The binder covers a largely helical surface of a helix-turn-helix protein from Microbacteriaceae, where acidic side chains and arginines lie among small hydrophobic patches.

Target sequence: MVLVRQEIGDVLRDFRLQKGRTLRQVAGDASVALGYLSEVERGQKEASSEILAAVADALGTPLSIIMSEVSGRLAVMEGIDRVTGDSVPDTVPADLVAGFDAGLVRR

The starting antibody Fv: VH: QVQLQESGPGLVQPSQSLSITCTVSGFSKAYYKLHWVRQSPGKGLEWLGVIRVGLLKTYNAAFISRLSISKDNSKSQVFFKMNSLQTNDTAIYFCVRLASRNSDQSYWGQGTLVTVSA VL: DVLMTQTPLSLPVSLGDQASISCRSSQTLQEDDDYDALEWYLQKPGQSPKLLIYKASNRASGVPDRFSGSGSGTDFTLKISRVEAADLGVYYCFQTLYQPYTFGGGTKLEIK

A model of the two together, with the target as the first chain:
């Protein structure tokens, strides 16, 4: 069985590491407790829609890009070949992902 | 048995492109993040980039203009391409599964030597 | 990029000695209150690096208990309580908190 909270947590950590941000910095910017965000990243807590949005904003990454990566992970785990025109590019430079032009990276 | 195996060209001339294939076995078909690392006498070990379970990739900024990583989950293969090679790109290239939040194991391929020589 | 500085560059020992290798990072590697994103690897001649320690102090599966990691923040130490011939090679520290991930320059453990 797929635990969506585990996949979401791993993806959030991946984006945080890509951005060179510490857990403390992101928790502070999202106004959540450090221990809570740690548990979210480890898949031990469910984050509400509001918390996911706040964390995405703190990461400077559109929630849609985060959820697209989650969707891709779930598709892999489910054995689904995604043949649609998914246009998520190679990892973009910081100037494309760090919140400057969030609309460039779409499904 | 978990295995990573690199397959590369050995010798490459300057200004040409390098392509290396990493074949993955013993893991879940596509559920892994795969990193690329090289080792050279001049720079030691250098992390080059990662392709994640979905399509998200990150490249070392020093290489981003000439590096591409991709994968074919149906073949359990990850592809590494680097353009515009020079002699200082001579190194052993590894594909690597690093330890994770729930894993105490790191798996390295045997490495493939790439020599860039006129 | 996070600079990882290892000392010493070469560490000659006799079999049975204790050995101590230092790694210092230019930025804190503490990811949260529970651990630091620091790994230690051993590369024997002609082989790929092999993981010894992750999270600064946790031994990887199959690693003998004579290996121990300690430290936090920016200063880390790998200790080998009784060096055996199988322990000879180059040791690397490696940080996985900031991309690009970076390695230390290596410490060669060799017999006097």
């Amino acid at each position: 069985m797929v635990l969506v909270r585990q996949e979401i947590g791993d993806v959030l950590r991946d984006f945080r590491l890509q951005k060179g941000r510490t857990l403390r910095q992101v928790a502070g910017d999202a106004s959540v407790a450090l221990g809570y965000l740690s548990e979210v990243e480890r898949g031990q807590k469910e984050a509400s829609s509001e918390i996911l949005a706040a964390v995405a904003d703190a990461l400077g990454t559109p929630l849609s890009i985060i959820m697209s990566e989650v969707s891709g992970r779930l598709a892999v785990m489910e054995g689904i070949d995604r043949v649609t025109g998914d246009s998520v590019p190679d990892t973009v430079p910081a100037d494309l992902v760090a919140g400057f032009d969030a609309g460039l990276v779409r499904r | 048995q978990v295995q990573l195996q690199e397959s590369g060209p050995g010798l490459v001339q300057p200004s040409q492109s390098l392509s290396i294939t990493c074949t993955v076995s013993g893991f879940s078909k596509a559920y892994y993040k795969l990193h690329w690392v090289r080792q050279s006498p001049g720079k030691g070990l250098e992390w080059l980039g990662v392709i994640r379970v979905g399509l998200l990739k990150t490249y070392n900024a020093a290489f981003i203009s000439r590096l591409s990583i991709s994968k074919d989950n149906s073949k359990s293969q990850v592809f590494f391409k680097m353009n515009s090679l020079q002699t200082n790109d001579t190194a052993i290239y590894f594909c690597v599964r690093l330890a994770s939040r729930n894993s105490d194991q790191s798996y390295w391929g045997q490495g493939t030597l790439v020599t860039v020589s006129a | 990029d996070v600079l990882m500085t290892q000392t010493p560059l070469s560490l000659p020992v006799s079999l049975g000695d204790q050995a101590s290798i230092s790694c210092r990072s230019s930025q804190t590697l503490q990811e949260d209150d529970d651990y630091d994103a620091l790994e230690w690897y051993l590369q024997k001649p002609g082989q790929s690096p092999k993981l010894l320690i992750y999270k600064a102090s946790n031994r990887a599966s199959g690693v003998p208990d004579r290996f121990s990691g300690s430290g936090s923040g920016t200063d880390f130490t790998l200790k080998i309580s009784r060096v055996e011939a199988a322990d000879l090679g180059v040791y690397y520290c490696f940080q996985t908190l900031y991309q690009p991930y970076t390695f230390g320059g290596g410490t060669k453990l060799e017999i006097k």

All structures and binding effects described here are computed, not measured. Numbering is sequential along each chain. Binder residues are marked VH or VL, and all others belong to the target. Each variant is built on the best design so far and compared with it.

## Variant 1

Q: What follows from L to F at VH position 56, with D to N at position 34, T to G at 96 and Y to K at 98 in VL?

A: The predicted effect is negative, so the starting design stays. Originally, VH L56 rests against target F15, VL D34 pairs with R42, VL T96 grazes L17, and VL Y98 covers G20 and T22. The variant cannot be placed reliably, and no single replacement can be blamed.

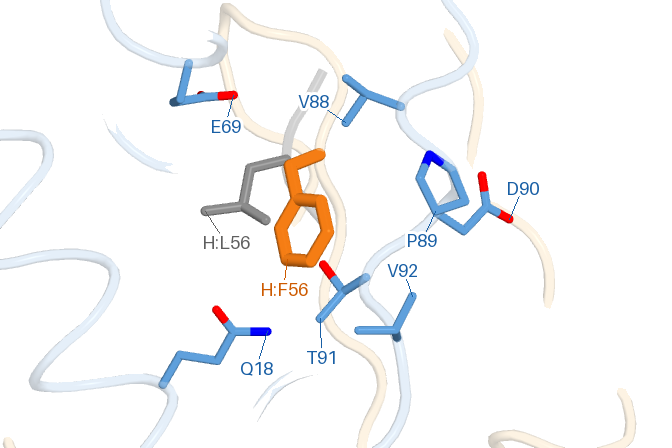
L to F at VH position 56 is overlaid on the earlier pose, with the old side chain gray, the new one orange and target residues, including Q18 and E69, blue. Only one of the repeated predictions is pictured each time, with dashes for its possible hydrogen bonds; some don't hold up in repeat predictions, and the text doesn't count them.

## Variant 2

Q: How do A to V at position 30 and Y to H at 59 in VH fare alongside T to V at 96 and Y to R at 101 in VL?

A: The calculation disfavors the set, which is dropped. VH A30 originally meets target V76, while the other three have little target contact. With the new pose uncertain, the cause is unresolved.

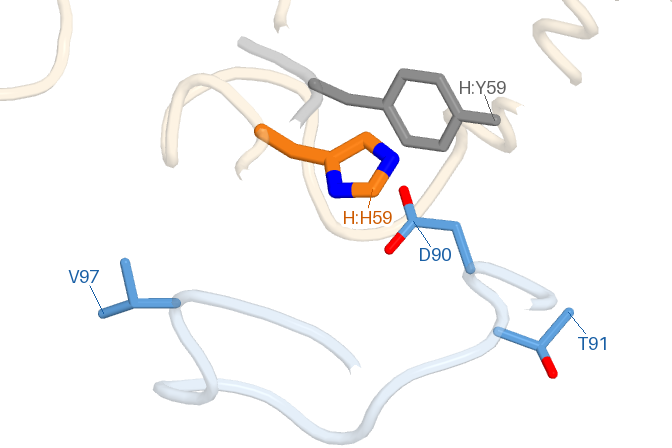
Y to H at VH position 59, with target D90, T91 and V97.

## Variant 3

Q: What does R to F at VH position 52 do?

A: Its predicted effect is negative, and arginine stays. In CDR-H2, VH R52 lies against target D14 and forms a salt bridge with it. No dependable pose emerges, but phenylalanine's inability to pair with that charge is a likely cause.

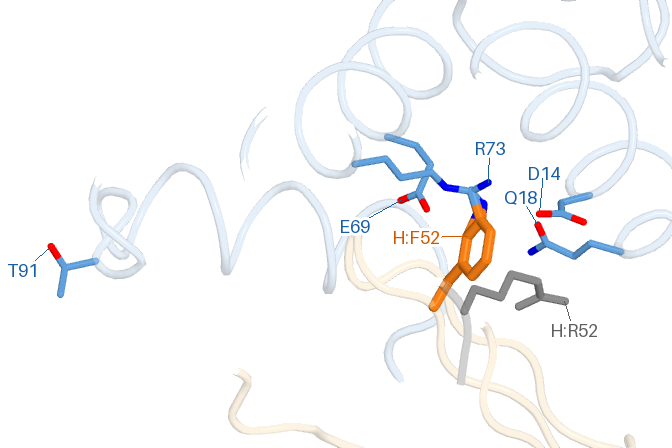
R to F at VH position 52, with target D14, E69 and R73.

## Variant 4

Q: How does L to K at VH position 56 fare?

A: It is disfavored by the calculation and discarded. VH L56 nestles against target F15 while its backbone hydrogen-bonds to E69. Lysine's placement is uncertain, but its charge may suit an aromatic neighbor less well than leucine's branched hydrocarbon does.

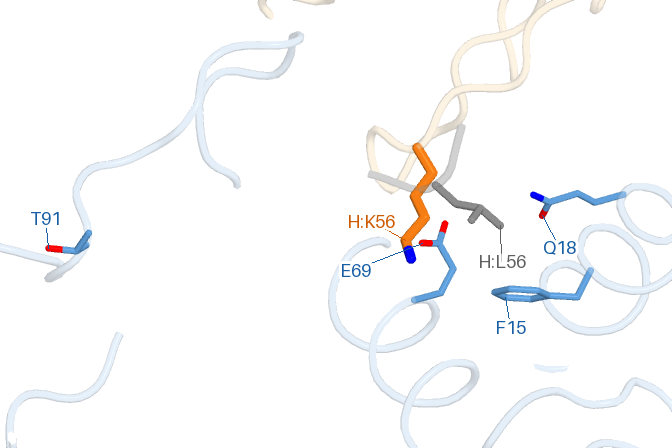
L to K at VH position 56, with target F15, Q18 and E69.

## Variant 5

Q: What comes of Q to T at VL position 99?

A: The predicted effect is negative, so glutamine remains. VL Q99, in CDR-L3, leans on target L17. The shorter threonine may not reach it, though there is no trustworthy pose to check.

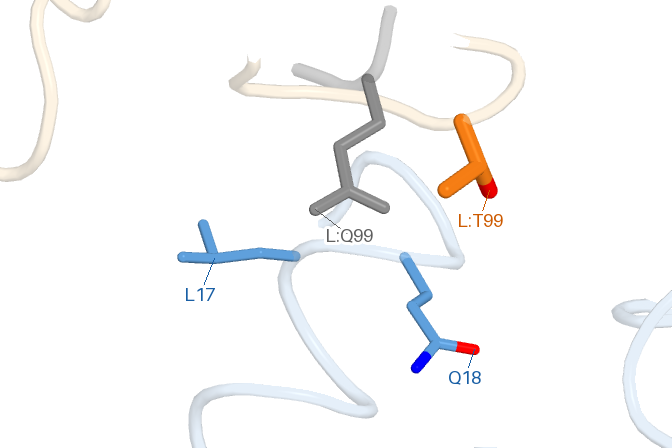
Q to T at VL position 99, with target L17 and Q18.

## Variant 6

Q: What is the effect of G to A at VH position 54?

A: The calculation disfavors it, and glycine is retained. The backbone of VH G54 hydrogen-bonds to target E69. The variant's pose is unresolved, but an added methyl could crowd this part of CDR-H2 or restrict its shape.

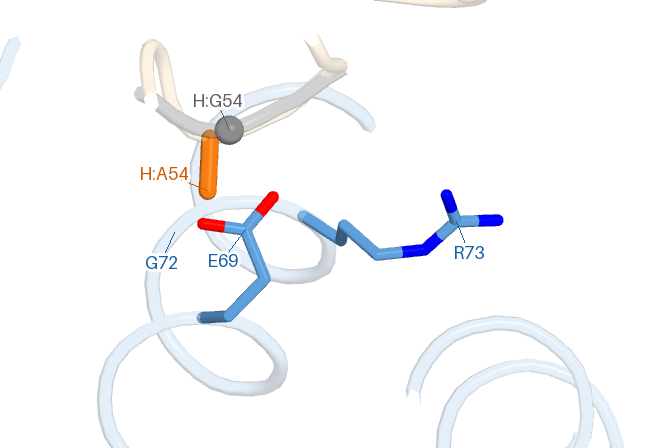
G to A at VH position 54, overlaid on the earlier pose, with target E69, G72 and R73.

## Variant 7

Q: What happens with Y to R at VH position 59?

A: This has a negative predicted effect and is left behind. VH Y59, in CDR-H2, has no consistent target partner and the variant has no reliable placement, so contacts do not explain the result.

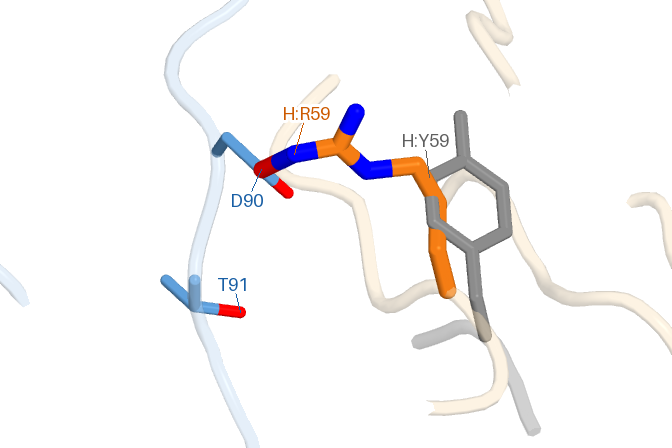
Y to R at VH position 59, with target D90 and T91.

## Variant 8

Q: How does R to Y at VH position 101 fare?

A: The predicted effect is positive, making this the best design so far. In CDR-H3, VH R101 forms a salt bridge with target D10 and a hydrogen bond to the Q6 backbone, but also presses against R42. Tyrosine gives up the first two contacts, lying against R42 and hydrogen-bonding to it. Relief of repulsion between arginines may explain the gain.

The pose also shifts: VL E31 gains contact with target L23, while the links from VH A30 to V76, VL D34 to R42 and VL Y35 to R13 are lost.

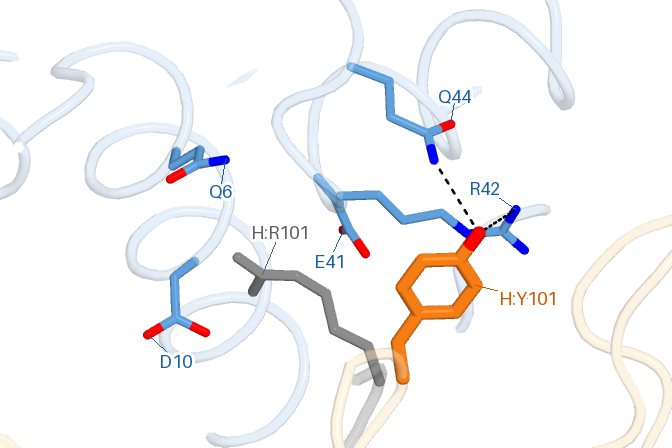
R to Y at VH position 101, with target Q6, D10 and R42.

## Variant 9

Q: With VH Y101 in place, what does R to F at VH position 52 do?

A: It is strongly disfavored by the calculation, and arginine stays. Again the salt bridge to target D14 is removed and no credible pose results. Two losses in different backgrounds suggest that this charge pair matters.

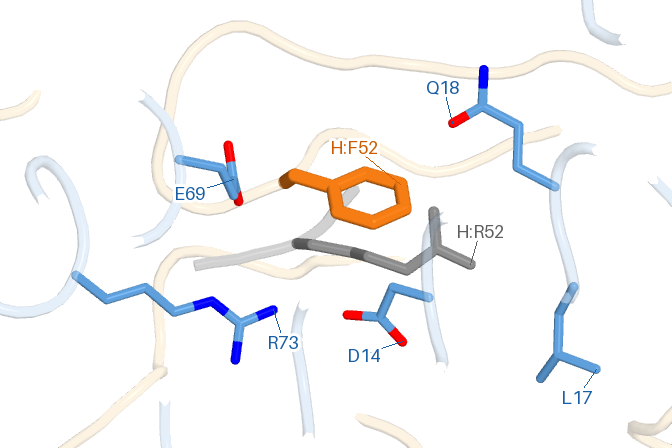
R to F at VH position 52, with target D14, L17 and Q18.

## Variant 10

Q: What comes of Y to R at VL position 98?

A: The predicted effect is strongly positive, and the replacement is carried forward. VL Y98, in CDR-L3, rests on target T22. Arginine contacts both T22 and G20 and hydrogen-bonds to the G20 backbone. Elsewhere, hydrogen bonds appear from the VH K57 backbone to Q18 and from VL Q30 to R24, although VH R52 nears the like-charged R73. A flexible chain may fit this target loop better than a ring.

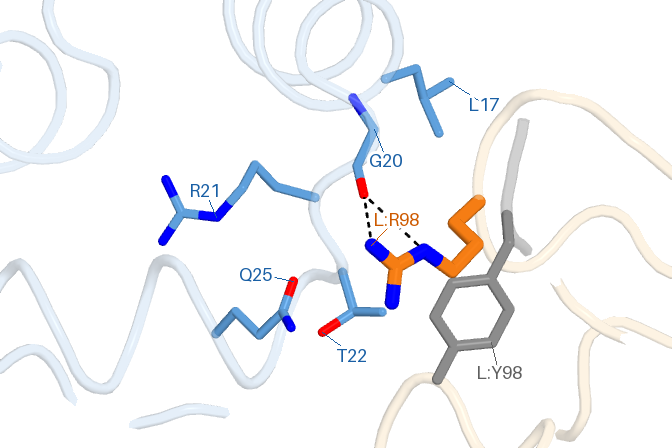
Y to R at VL position 98, with target G20, R21 and T22.

## Variant 11

Q: What follows from Y to I at VH position 31, with E to Q at position 31, Y to S at 35 and T to V at 96 in VL?

A: The calculation strongly disfavors the combination, and it is dropped. Beforehand, VH Y31 hydrogen-bonds to target E7 and touches M77, VL E31 forms salt bridges with R13 and R16, VL Y35 lies against R42, and VL T96 grazes R13. Losing polar partners could hurt, but the pose is uncertain and the effects cannot be separated.

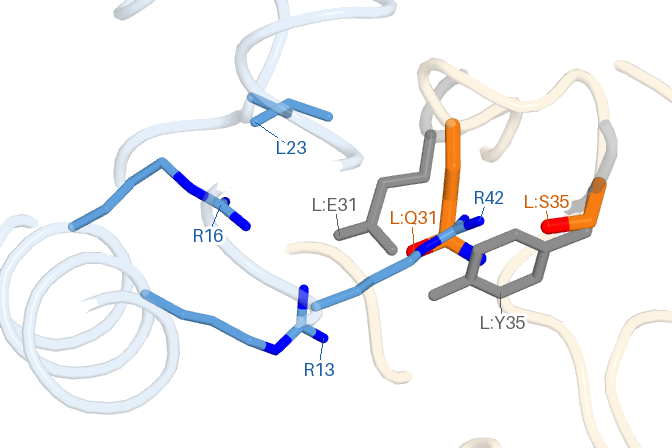
E to Q at VL position 31 and Y to S at VL position 35, overlaid on the earlier pose, with target R13, R16 and R42.

## Variant 12

Q: What is the effect of R to E at VL position 98?

A: The predicted effect is about neutral, so VL R98 stays. Glutamate loses the hydrogen bond to target G20 and only brushes L17, G20 and T22. Neither that bond nor the positive charge seems essential, so the earlier gain may owe more to removing tyrosine.

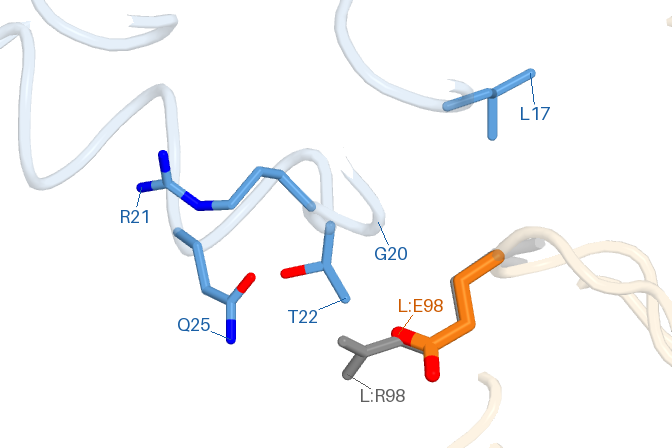
R to E at VL position 98, with target L17, G20 and T22.

## Variant 13

Q: How does L to H at VH position 56 fare alongside Q to D at position 30, E to Y at 31 and R to H at 98 in VL?

A: The predicted effect is strongly negative, and none is kept. The replacements alter VH L56 beside target F15, VL Q30 bonded to R24, VL E31 paired with R13 and R16, and VL R98 at G20. Losing the glutamate's charge is one possible cause among several, with no firm pose to distinguish them.

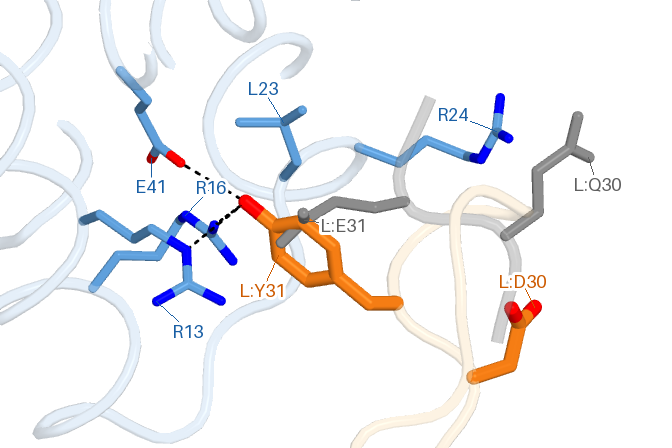
E to Y at VL position 31 and Q to D at VL position 30, with target R13, R16 and R24.

## Variant 14

Q: What does T to V at VL position 96 do alone?

A: It is strongly disfavored by the calculation, so threonine remains. VL T96 only skims target R13, and valine makes no lasting target contact. Yet the pose moves: VH Y31 trades close contact with E7 for contact and a hydrogen bond with R73, and VH L55 loses its backbone bond to E69. Since the two side chains are similar in size, threonine's hydroxyl may help shape CDR-L3.

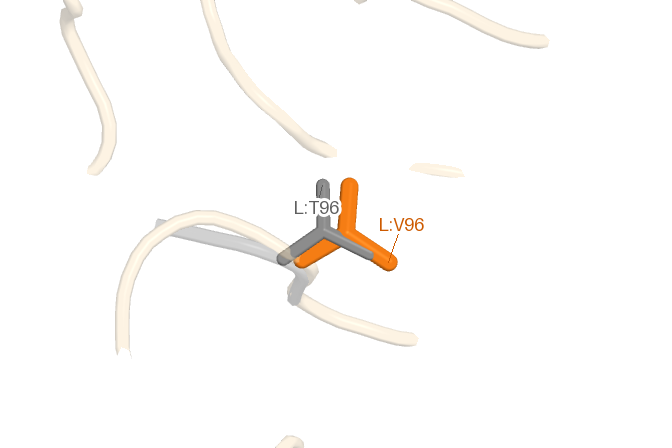
T to V at VL position 96, with the old binder overlaid on the new pose and no target residue near enough to draw.

## Variant 15

Q: What happens with T to Y at VH position 58?

A: A strongly negative predicted effect leaves threonine in place. VH T58 sits against target Q18. The much larger ring may not fit there, although the variant yields no clear pose to confirm this.

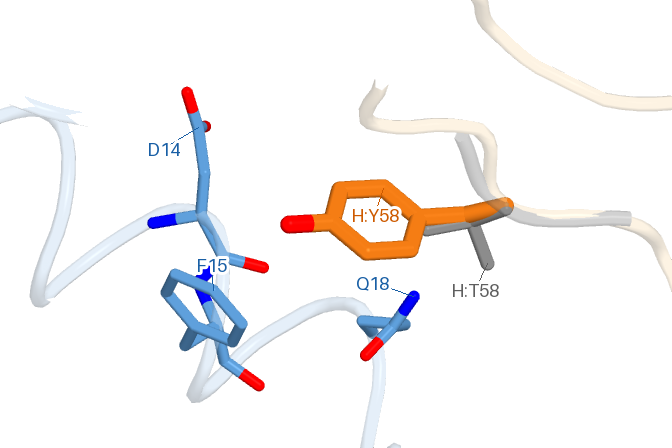
T to Y at VH position 58, overlaid on the earlier pose, with target D14, F15 and Q18.

## Variant 16

Q: What follows from A to G at position 30 and L to V at 55 in VH, with Y to H at 35 and R to M at 98 in VL?

A: The set is favored by the calculation and becomes the best design so far. VH G30 grazes target V76 as alanine does, and VH V55 keeps the backbone bond to E69. VL H35 touches R42 more lightly than tyrosine, and VL M98 rests on G20 without arginine's hydrogen bond. VL Q30 loses its backbone bond to R24, and VL D32 its salt bridge to R42. These contacts do not explain the gain, and no single replacement can take credit.

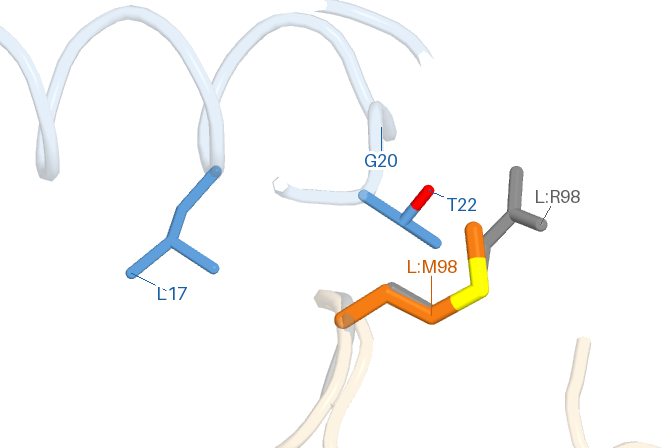
R to M at VL position 98, with the old binder overlaid on the new pose beside target L17, G20 and T22.

## Variant 17

Q: How does L to Y at VH position 56 fare?

A: The calculation strongly disfavors it, and leucine stays. VH L56 fits against target D14, F15 and Q18. Tyrosine touches F15, E69 and V92 but loses the backbone bond to E69. The binder shifts, and new hydrogen bonds from VH R52 and VH K71 do not compensate. The ring may be too bulky for leucine's niche.

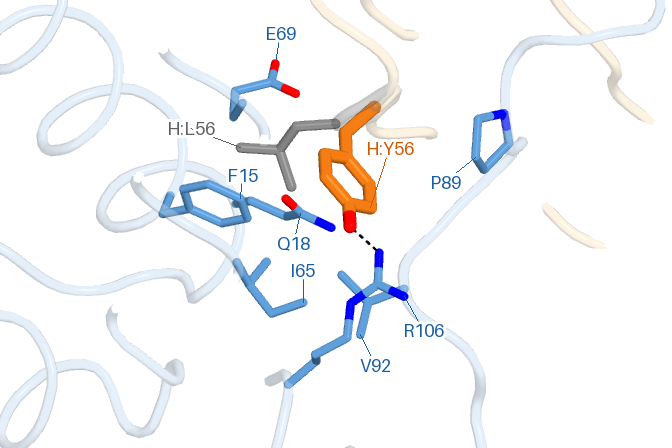
L to Y at VH position 56, with target F15, E69 and V92.

## Variant 18

Q: What comes of K to R at position 29, R to W at 52, V to I at 55 and Y to R at 101, all in VH?

A: The predicted effect is negative, and the set is discarded. VH R29 stays peripheral, VH I55 adds contact with target S68, and VH W52 spreads over D14, F15, Q18 and E69 without arginine's salt bridge. In the shifted pose, VH R101 pairs with D10 instead of lying against R42, while VH K33 loses its own bridge to D10. The lost charge pairs may outweigh the added contacts, though no replacement is isolated.

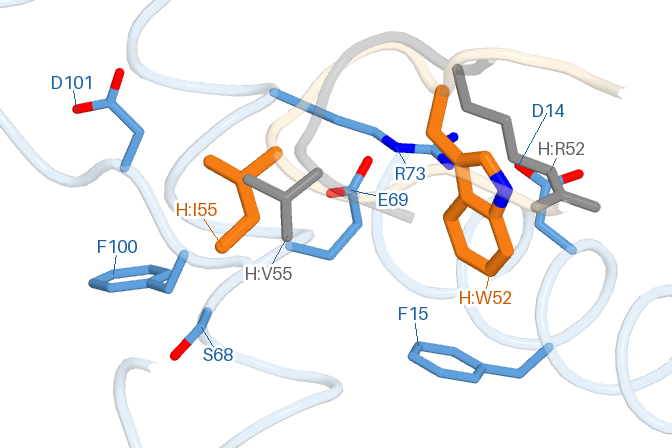
R to W at VH position 52 and V to I at VH position 55, with target D14, F15, S68 and E69.

## What the predictions favor

The best design overall is variant 16, strongly favored by the calculation over the start and modelled with a confident interface. Its new residues are VH G30, VH V55, VH Y101, VL H35 and VL M98.

Final sequences: VH: QVQLQESGPGLVQPSQSLSITCTVSGFSKGYYKLHWVRQSPGKGLEWLGVIRVGVLKTYNAAFISRLSISKDNSKSQVFFKMNSLQTNDTAIYFCVRLASYNSDQSYWGQGTLVTVSA VL: DVLMTQTPLSLPVSLGDQASISCRSSQTLQEDDDHDALEWYLQKPGQSPKLLIYKASNRASGVPDRFSGSGSGTDFTLKISRVEAADLGVYYCFQTLMQPYTFGGGTKLEIK

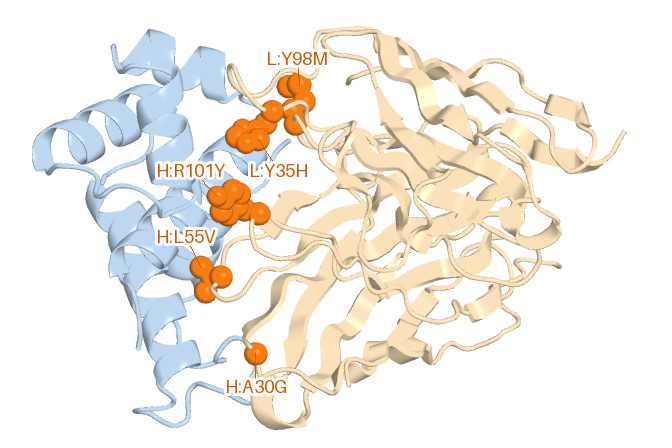
The whole final complex, with the target pale blue, the binder pale orange and side chains that differ from the start as orange spheres.

CDR-H2 carries much of the modelled interface. The predictions favor arginine at VH 52 to pair with target D14, leucine at VH 56 against F15, and small residues at VH 54 and VH 58, with the loop's backbone bonded to E69. Beside target R42, they prefer neutral tyrosine to arginine at VH 101. At VL 98, flexible, nonaromatic side chains appear to suit the G20 loop whatever their charge, while glutamine at VL 99 is preferred to threonine against L17.

Other modelled anchors, never tested singly, are VH K33 with target D10 and D14, VH Y31 with E7 and M77, VH V53 with R73 and V76, VL Q30 with R24, VL E31 with R16, and VL D32 with S38.

The predictions argue against aromatic residues at VH 52, lysine or rings at VH 56, and added bulk at VH 54 or VH 58. They also favor keeping VH Y59 and VL T96, even though both make little direct contact with the target.